Side-chain changes in a minibinder against a pyridoxamine 5'-phosphate oxidase N-terminal domain-containing protein

The target, a bacterial pyridoxamine 5'-phosphate oxidase N-terminal domain-containing protein: MAGGLAVLPVATSAADGTCDVSPKGDPAGLALVLDERTIEIPERPGNRRVDGYRNVLSNPHVGLIFFLPGRGDTLRINGRARLVREAPFFDRMVVKGNRPVLAMVVEVEQVFHHCAKAFLRSRLWEPETWQPDAVPSRPRIAKALERPEDSLAELEHYYGDQYANHLY

The starting binder, 84 residues long: GEQEEFERRRDEMLAFLREVRARIFAGESDEESRRADREEFRRLFAPLAEAAQATGNPADLFFVLRVMAVFANDDFVNFDLDNQ

In silico complex, binder last:
């Protein structure tokens, strides 16, 4: 999977200016280009975060950034979004049996291609600089902040192999 | 195969963009020719985008999104044809 995976941060804001930025990642179905001015970004079952979609209902402006791990290139896309619940292209975006339940359709207004100095300065694509143990594990964070009544052992099981095996 | 079809469509689009740039640099661009170039861009873009979808390769999608800059920014001249 070297060089082929993309993660797509999506930025939205409400009419009052409050913002949301959410990452999306999908090796085969990250986005679909519908025509020379239009892309769509699917939402598949299981996502409980709706702040970005609520923002689009009151303010259609969105910002996207595309990058490929291992490369310094980025694409920034600004446009106007609308939400659709059903369209012919949904059948083209099934991943492991998961058909989209919603899509954000973006009319593209600007596209910028840049070398991302931030990736170079941070050495983001150099795995030897990564420190995955620099922060508490996800089970310990969840126990402290979200589910204090659950045992650590239960949370370690939940966030273990089962979590990674059910990304969809 | 699908990757070969995408590369054919990519090369078609790149050749078209080079031709448009050459006409602009030669002073052979007016409002009528710009309309025609936009129509031809649309004609070439649709199968290119479909071919990229068929490969499922994120790098092919990245190329297509780069090409969208030509139409979105109305900038046939500054698109980097050499950095694919």
């Amino acid at each position: 999977m070297a060089g082929g995976l993309a993660v797509l941060p999506v930025a939205t804001s409400a009419a009052d200016g409050t913002c949301d930025v959410s990452p999306k990642g999908d090796p085969a179905g990250l986005a679909l280009v519908l025509d020379e001015r239009t892309i769509e970004i699917p939402e598949r079952p299981g996502n409980r975060r709706v702040d970005g979609y609520r923002n689009v209902l009151s303010n259609p402006h969105v910002g996207l950034i595309f990058f490929l791990p291992g490369r310094g290139d980025t694409l920034r896309i600004n446009g106007r979004a609308r939400l659709v619940r059903e369209a012919p292209f949904f059948d083209r975006m099934v991943v492991k049996g998961n058909r989209p339940v919603l899509a954000m359709v973006v009319e593209v207004e600007q596209v910028f291609h840049h070398c991302a100095k931030a990736f170079l300065r941070s050495r983001l694509w150099e795995p030897e600089t990564w420190q995955p143990d620099a922060v508490p594990s996800r089970p310990r964070i969840a126990k402290a902040l979200e589910r204090p009544e659950d045992s650590l052992a239960e949370l370690e099981h939940y966030y273990g192999d089962q979590y990674a095996n059910h990304l969809y | 195969g699908e990757q070969e079809e995408f590369e054919r469509r990519r090369d078609e689009m790149l050749a078209f963009l080079r031709e448009v740039r050459a006409r602009i640099f030669a002073g052979e661009s007016d409002e009528e020719s710009r309309r025609a170039d936009r129509e031809e861009f649309r004609r070439l873009f649709a199968p290119l985008a479909e071919a990229a979808q068929a490969t499922g390769n994120p790098a092919d999608l990245f190329f297509v999104l780069r090409v969208m800059a030509v139409f979105a920014n109305d900038d046939f001249v500054n698109f980097d044809l050499d950095n694919q």

The site consists mainly of strands and their adjoining loops. Target residues V33, I39, F66, L75, I77, V108 and V111 offer a hydrophobic surface, while E36, R37 and R92 supply charges. The binder lays helix 3 across the hydrophobic residues, and its helix 2 meets the target's L32, V33, D35, E36 and R92.

All structures here, and all verdicts on whether a change strengthens, weakens or preserves binding, are computed rather than measured. Each step makes one change to the parent, meaning the best design so far.

The first step is N57D, and its predicted outcome for engagement of the target is no change. The residue lies in a binder loop and makes no steady target contact as either amide or carboxylate, so the added charge probably has little to act on. The parent keeps N57.

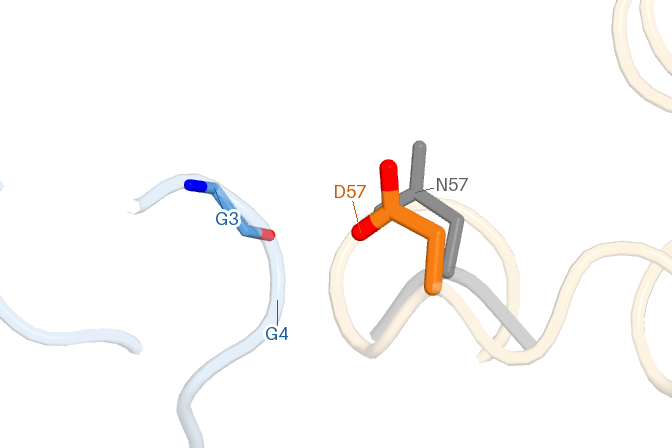
N57D near target G3 and G4, with the old side chain gray, the new one orange and target residues blue. Each close-up shows one of several predicted models, with close polar atoms joined by dashes; a bond that most other predictions lack is treated as absent in the text.

Applied to the parent, L65P is predicted to disfavor binding severely. In helix 3, L65 rests against target F66, L75 and I77; with proline, the binder cannot be placed reliably on the target. Proline lacks both the reach of leucine and the backbone NH that a helix uses for hydrogen bonding, so it probably damages packing and helix together. L65 stays.

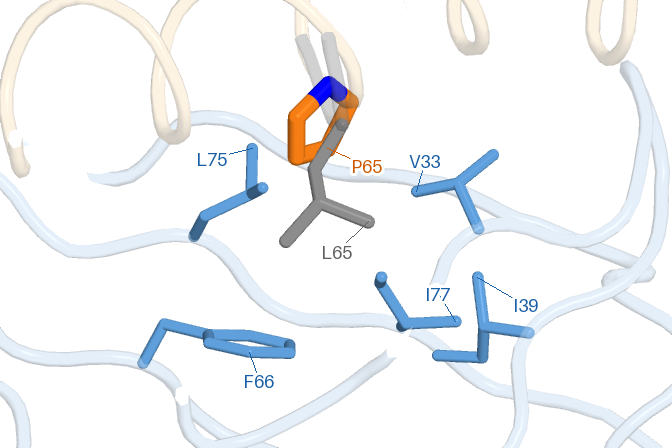
L65P with target V33, I39, F66, L75 and I77.

The modeled complex suggests that A59F leaves binding much as in the parent. Early in helix 3, alanine only grazes target L68. Phenylalanine lies against both L68 and R71 of the target, and binder F62 gains contact with target H113. The extra contact brings no evident benefit, and the change is not kept.

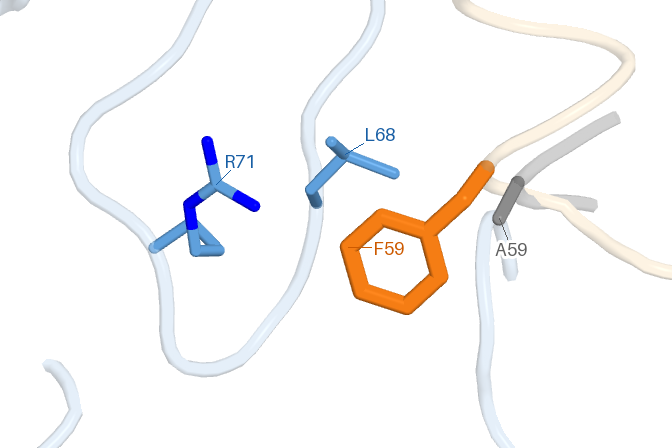
A59F beside target L68 and R71.

In this binder, F71Y is predicted to be neutral for binding. Either ring, projecting from helix 3, meets target E36 and R37, and tyrosine adds a hydrogen bond to R37. That bond may do little more than replace bonds to water. The parent retains F71.

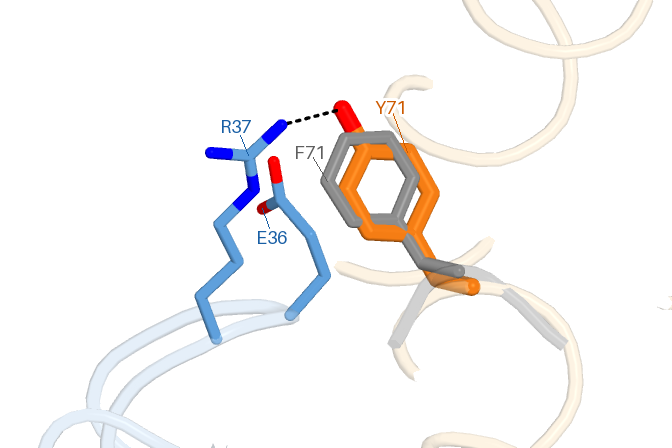
F71Y beside target E36 and R37.

The computed outcome of L61R is a loss of binding. This helix 3 leucine lightly touches target A31 and V33, whereas arginine donates a hydrogen bond to the target backbone at A28. Meanwhile binder F62 gains target H113 but loses target F66. The new bond probably fails to repay the altered packing and the cost of bringing a charge near a hydrophobic surface. L61 remains.

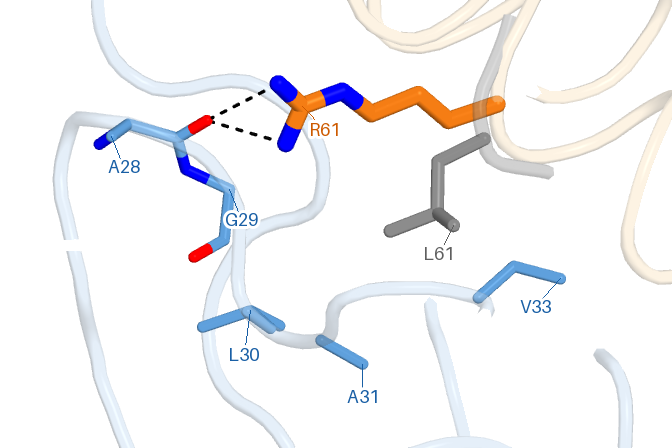
L61R with target A28, G29, L30, A31 and V33.

Applied to the parent, Q53N is expected to favor binding. In helix 2, both amides lie against target L32, but asparagine also forms a hydrogen bond to the backbone of target V33. Binder P58 now reaches target L5 and A6, and binder L61 meets target F66. Removing one methylene plausibly positions the amide for the backbone and lets the binder settle more closely. This variant becomes the parent.

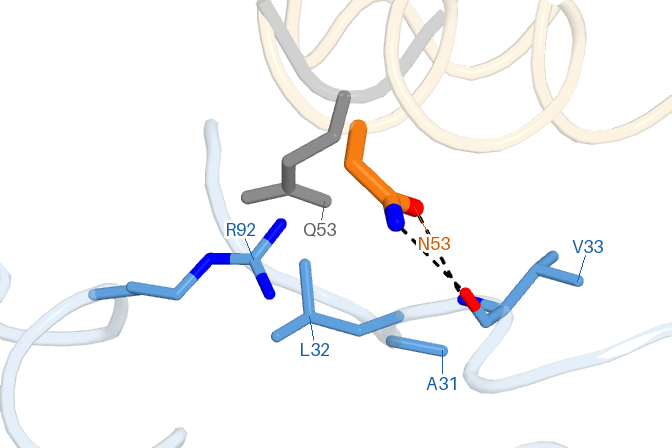
Q53N with target A31, L32, V33 and R92.

The modeled complex suggests that F71H does not appreciably change binding. Histidine preserves the contacts with target E36 and R37, although binder R42 loses its salt bridge to E36. With three different rings faring alike, position 71 appears tolerant of polarity, and the salt bridge may contribute little. The change is set aside.

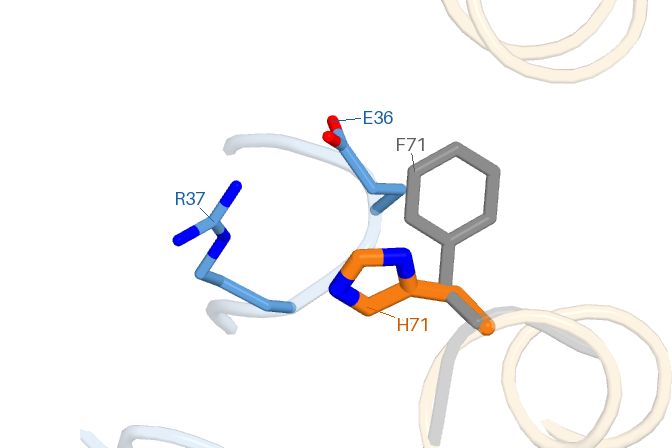
F71H beside target E36 and R37.

A72V is predicted to be beneficial for binding. Alanine in this part of helix 3 only skims the target strand from V108 to V111. Valine sits against target R37, V108, E109 and Q110, although binder M68 loses contact with target I39. The two added methyl groups probably fill space that alanine leaves open. V72 joins N53 in the parent.

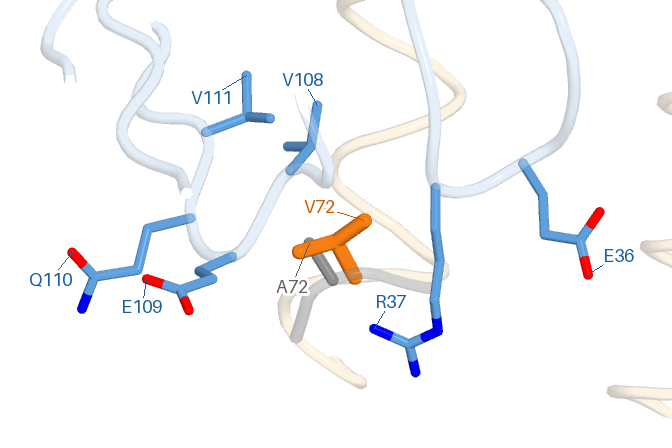
A72V with target E36, R37 and V108 through V111.

For M68T, the predicted outcome is weaker engagement of the target. Methionine extends from helix 3 to target E36, R37 and V108, while threonine scarcely reaches E36 and V111. Binder L65 also loses contact with target L75. A short, polar, branched side chain seems unable to fill the space occupied by the long, flexible methionine. M68 is retained.

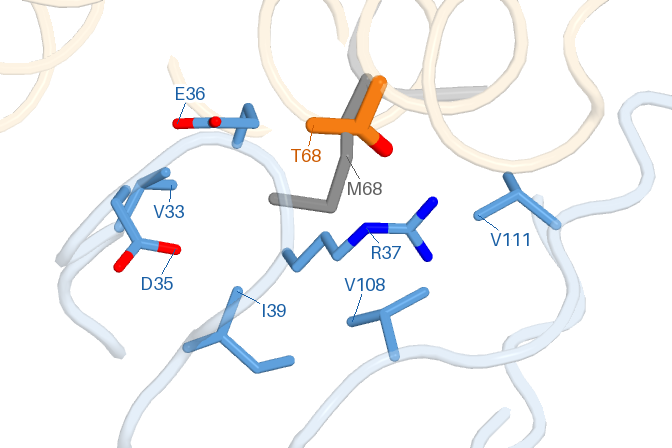
M68T with target V33, D35, E36, R37, I39, V108 and V111.

Made in the parent, A69G is computed to favor binding. Alanine in helix 3 rests on target V111, which glycine only brushes, and binder M68 regains target I39. The contacts do not readily explain the gain, and glycine usually costs helix stability. Losing the methyl group may let the helix sit more comfortably against the strand. G69 is carried forward with N53 and V72.

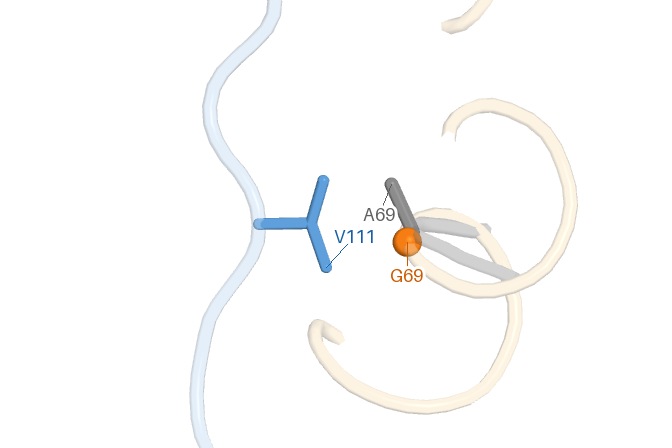
A69G opposite target V111.

The next step applies N57D to this newer parent, and the model suggests no change in binding. The loop asparagine now lies against target G3, while aspartate makes only glancing contact with G3 and G4. The same result in two backgrounds suggests that this loop contact matters little. N57 stays.

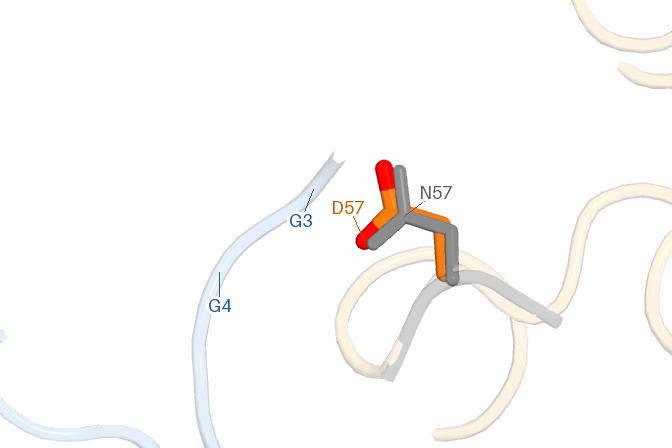
N57D near target G3 and G4.

P58N is predicted to be neutral for binding. Near the start of helix 3, proline contacts target G4, L5 and A6. Asparagine lies against target G4, A6, A28 and L30, pairs its main chain with that of G3, and forms hydrogen bonds to the target backbone at G4, D26, P27, G29 and L30. Binder G56 also gains a main-chain bond to target G29, and binder L61 meets target A31. The cost of stripping water from these polar groups may cancel the value of the network. The parent keeps proline.

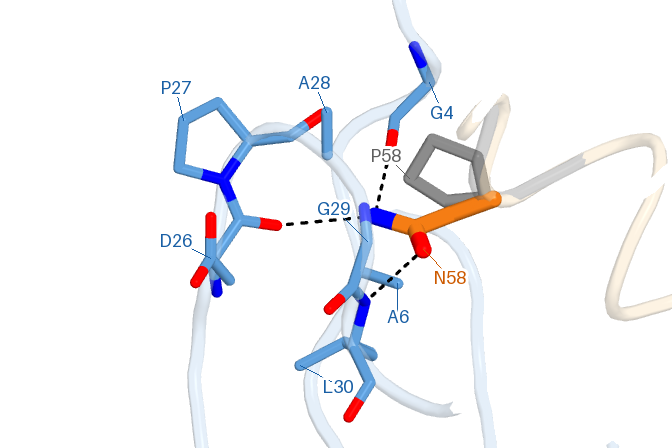
P58N with target G4, A6 and D26 through L30.

The computed outcome of F45Y is essentially unchanged engagement. Both rings reach from helix 2 to target V33, D35 and E36, though with tyrosine binder M68 loses target I39. The hydroxyl gains no hydrogen bond to the target, so the shared ring probably does the work. F45 remains.

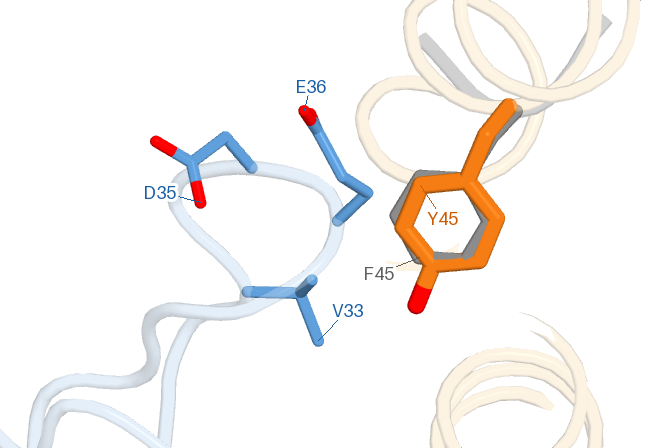
F45Y with target V33, D35 and E36.

Applied to the parent, N53K is expected to disfavor binding. Lysine still lies against target L32 but lacks the hydrogen bond to the V33 backbone. New contacts from binder F41 to target E36 and from binder L65 to target I77 do not compensate. Glutamine and lysine both miss that bond and both fare worse than asparagine, which points to the value of a short, well-placed amide. N53 is kept.

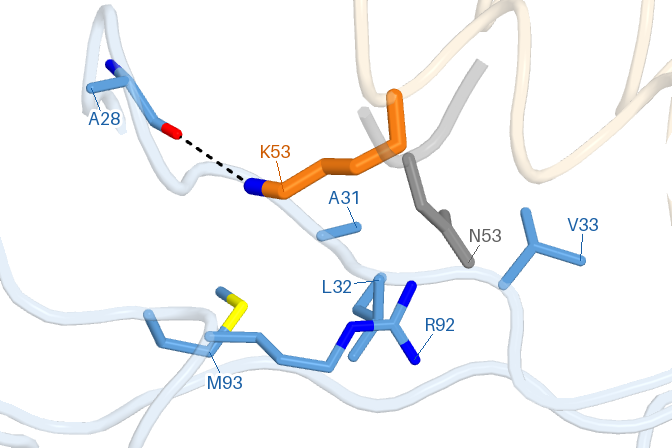
N53K with target A28, A31, L32, V33, R92 and M93.

The modeled complex suggests that A49T loosens binding relative to the parent. Both residues contact target V33 from helix 2, and binder L65 gains target I77, so the contacts alone do not account for the loss. Threonine may crowd a close fit, bury a hydroxyl or suit the helix less well. A49 stays.

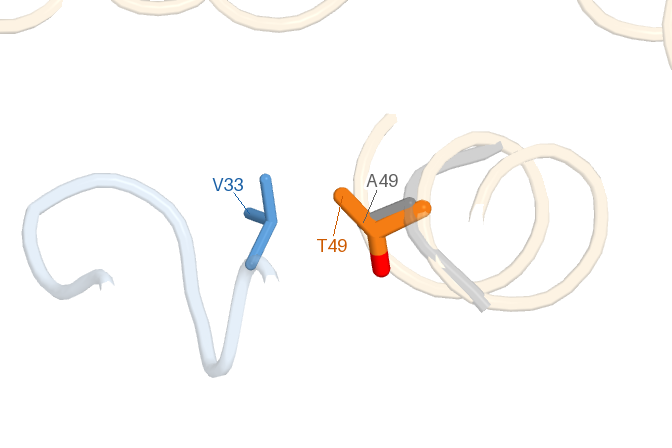
A49T opposite target V33.

The best design combines Q53N, A72V and A69G and is predicted to bind far better than the start, with a confidently modeled interface. Its sequence is: GEQEEFERRRDEMLAFLREVRARIFAGESDEESRRADREEFRRLFAPLAEAANATGNPADLFFVLRVMGVFVNDDFVNFDLDNQ

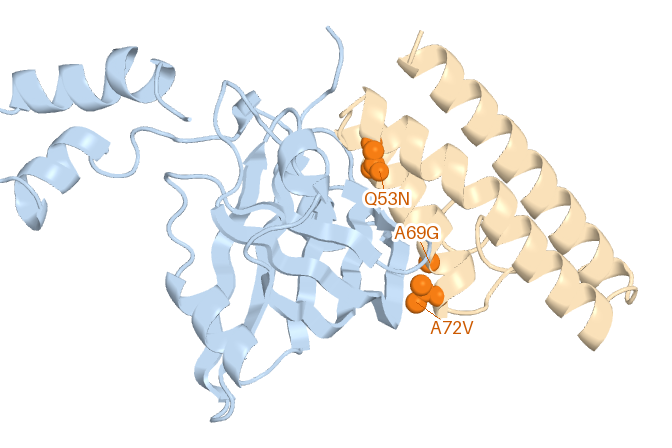
The final complex, with the target pale blue, the binder pale orange and the side chains that differ from the start as orange spheres.

The predictions favor a binder that presents an unbroken, largely hydrophobic helix to the target's strands. Binder L61, F62 and L65 cover the patch around target F66 and L75, a long nonpolar side chain at binder position 68 reaches target I39 and V108, and valine at 72 fits against target R37, V108 and E109. Glycine is preferred to alanine at binder position 69, opposite target V111. Binder V64, R66 and N73 also contact the target, but, like F62, they are not varied here. On helix 2, the favored arrangement is an aromatic ring at 45, a small alanine at 49 and an asparagine at 53 that bonds to the backbone of target V33. Binder R42 and E50 add salt bridges to target E36 and R92.

The predictions disfavor proline at binder position 65, long positive side chains at 53 and 61, and threonine at 49 or 68. They are indifferent to the changes tried at 45, 57, 58, 59 and 71, even where these add contacts or hydrogen bonds. What they appear to reward is a side chain whose size and reach match the part of the target it faces.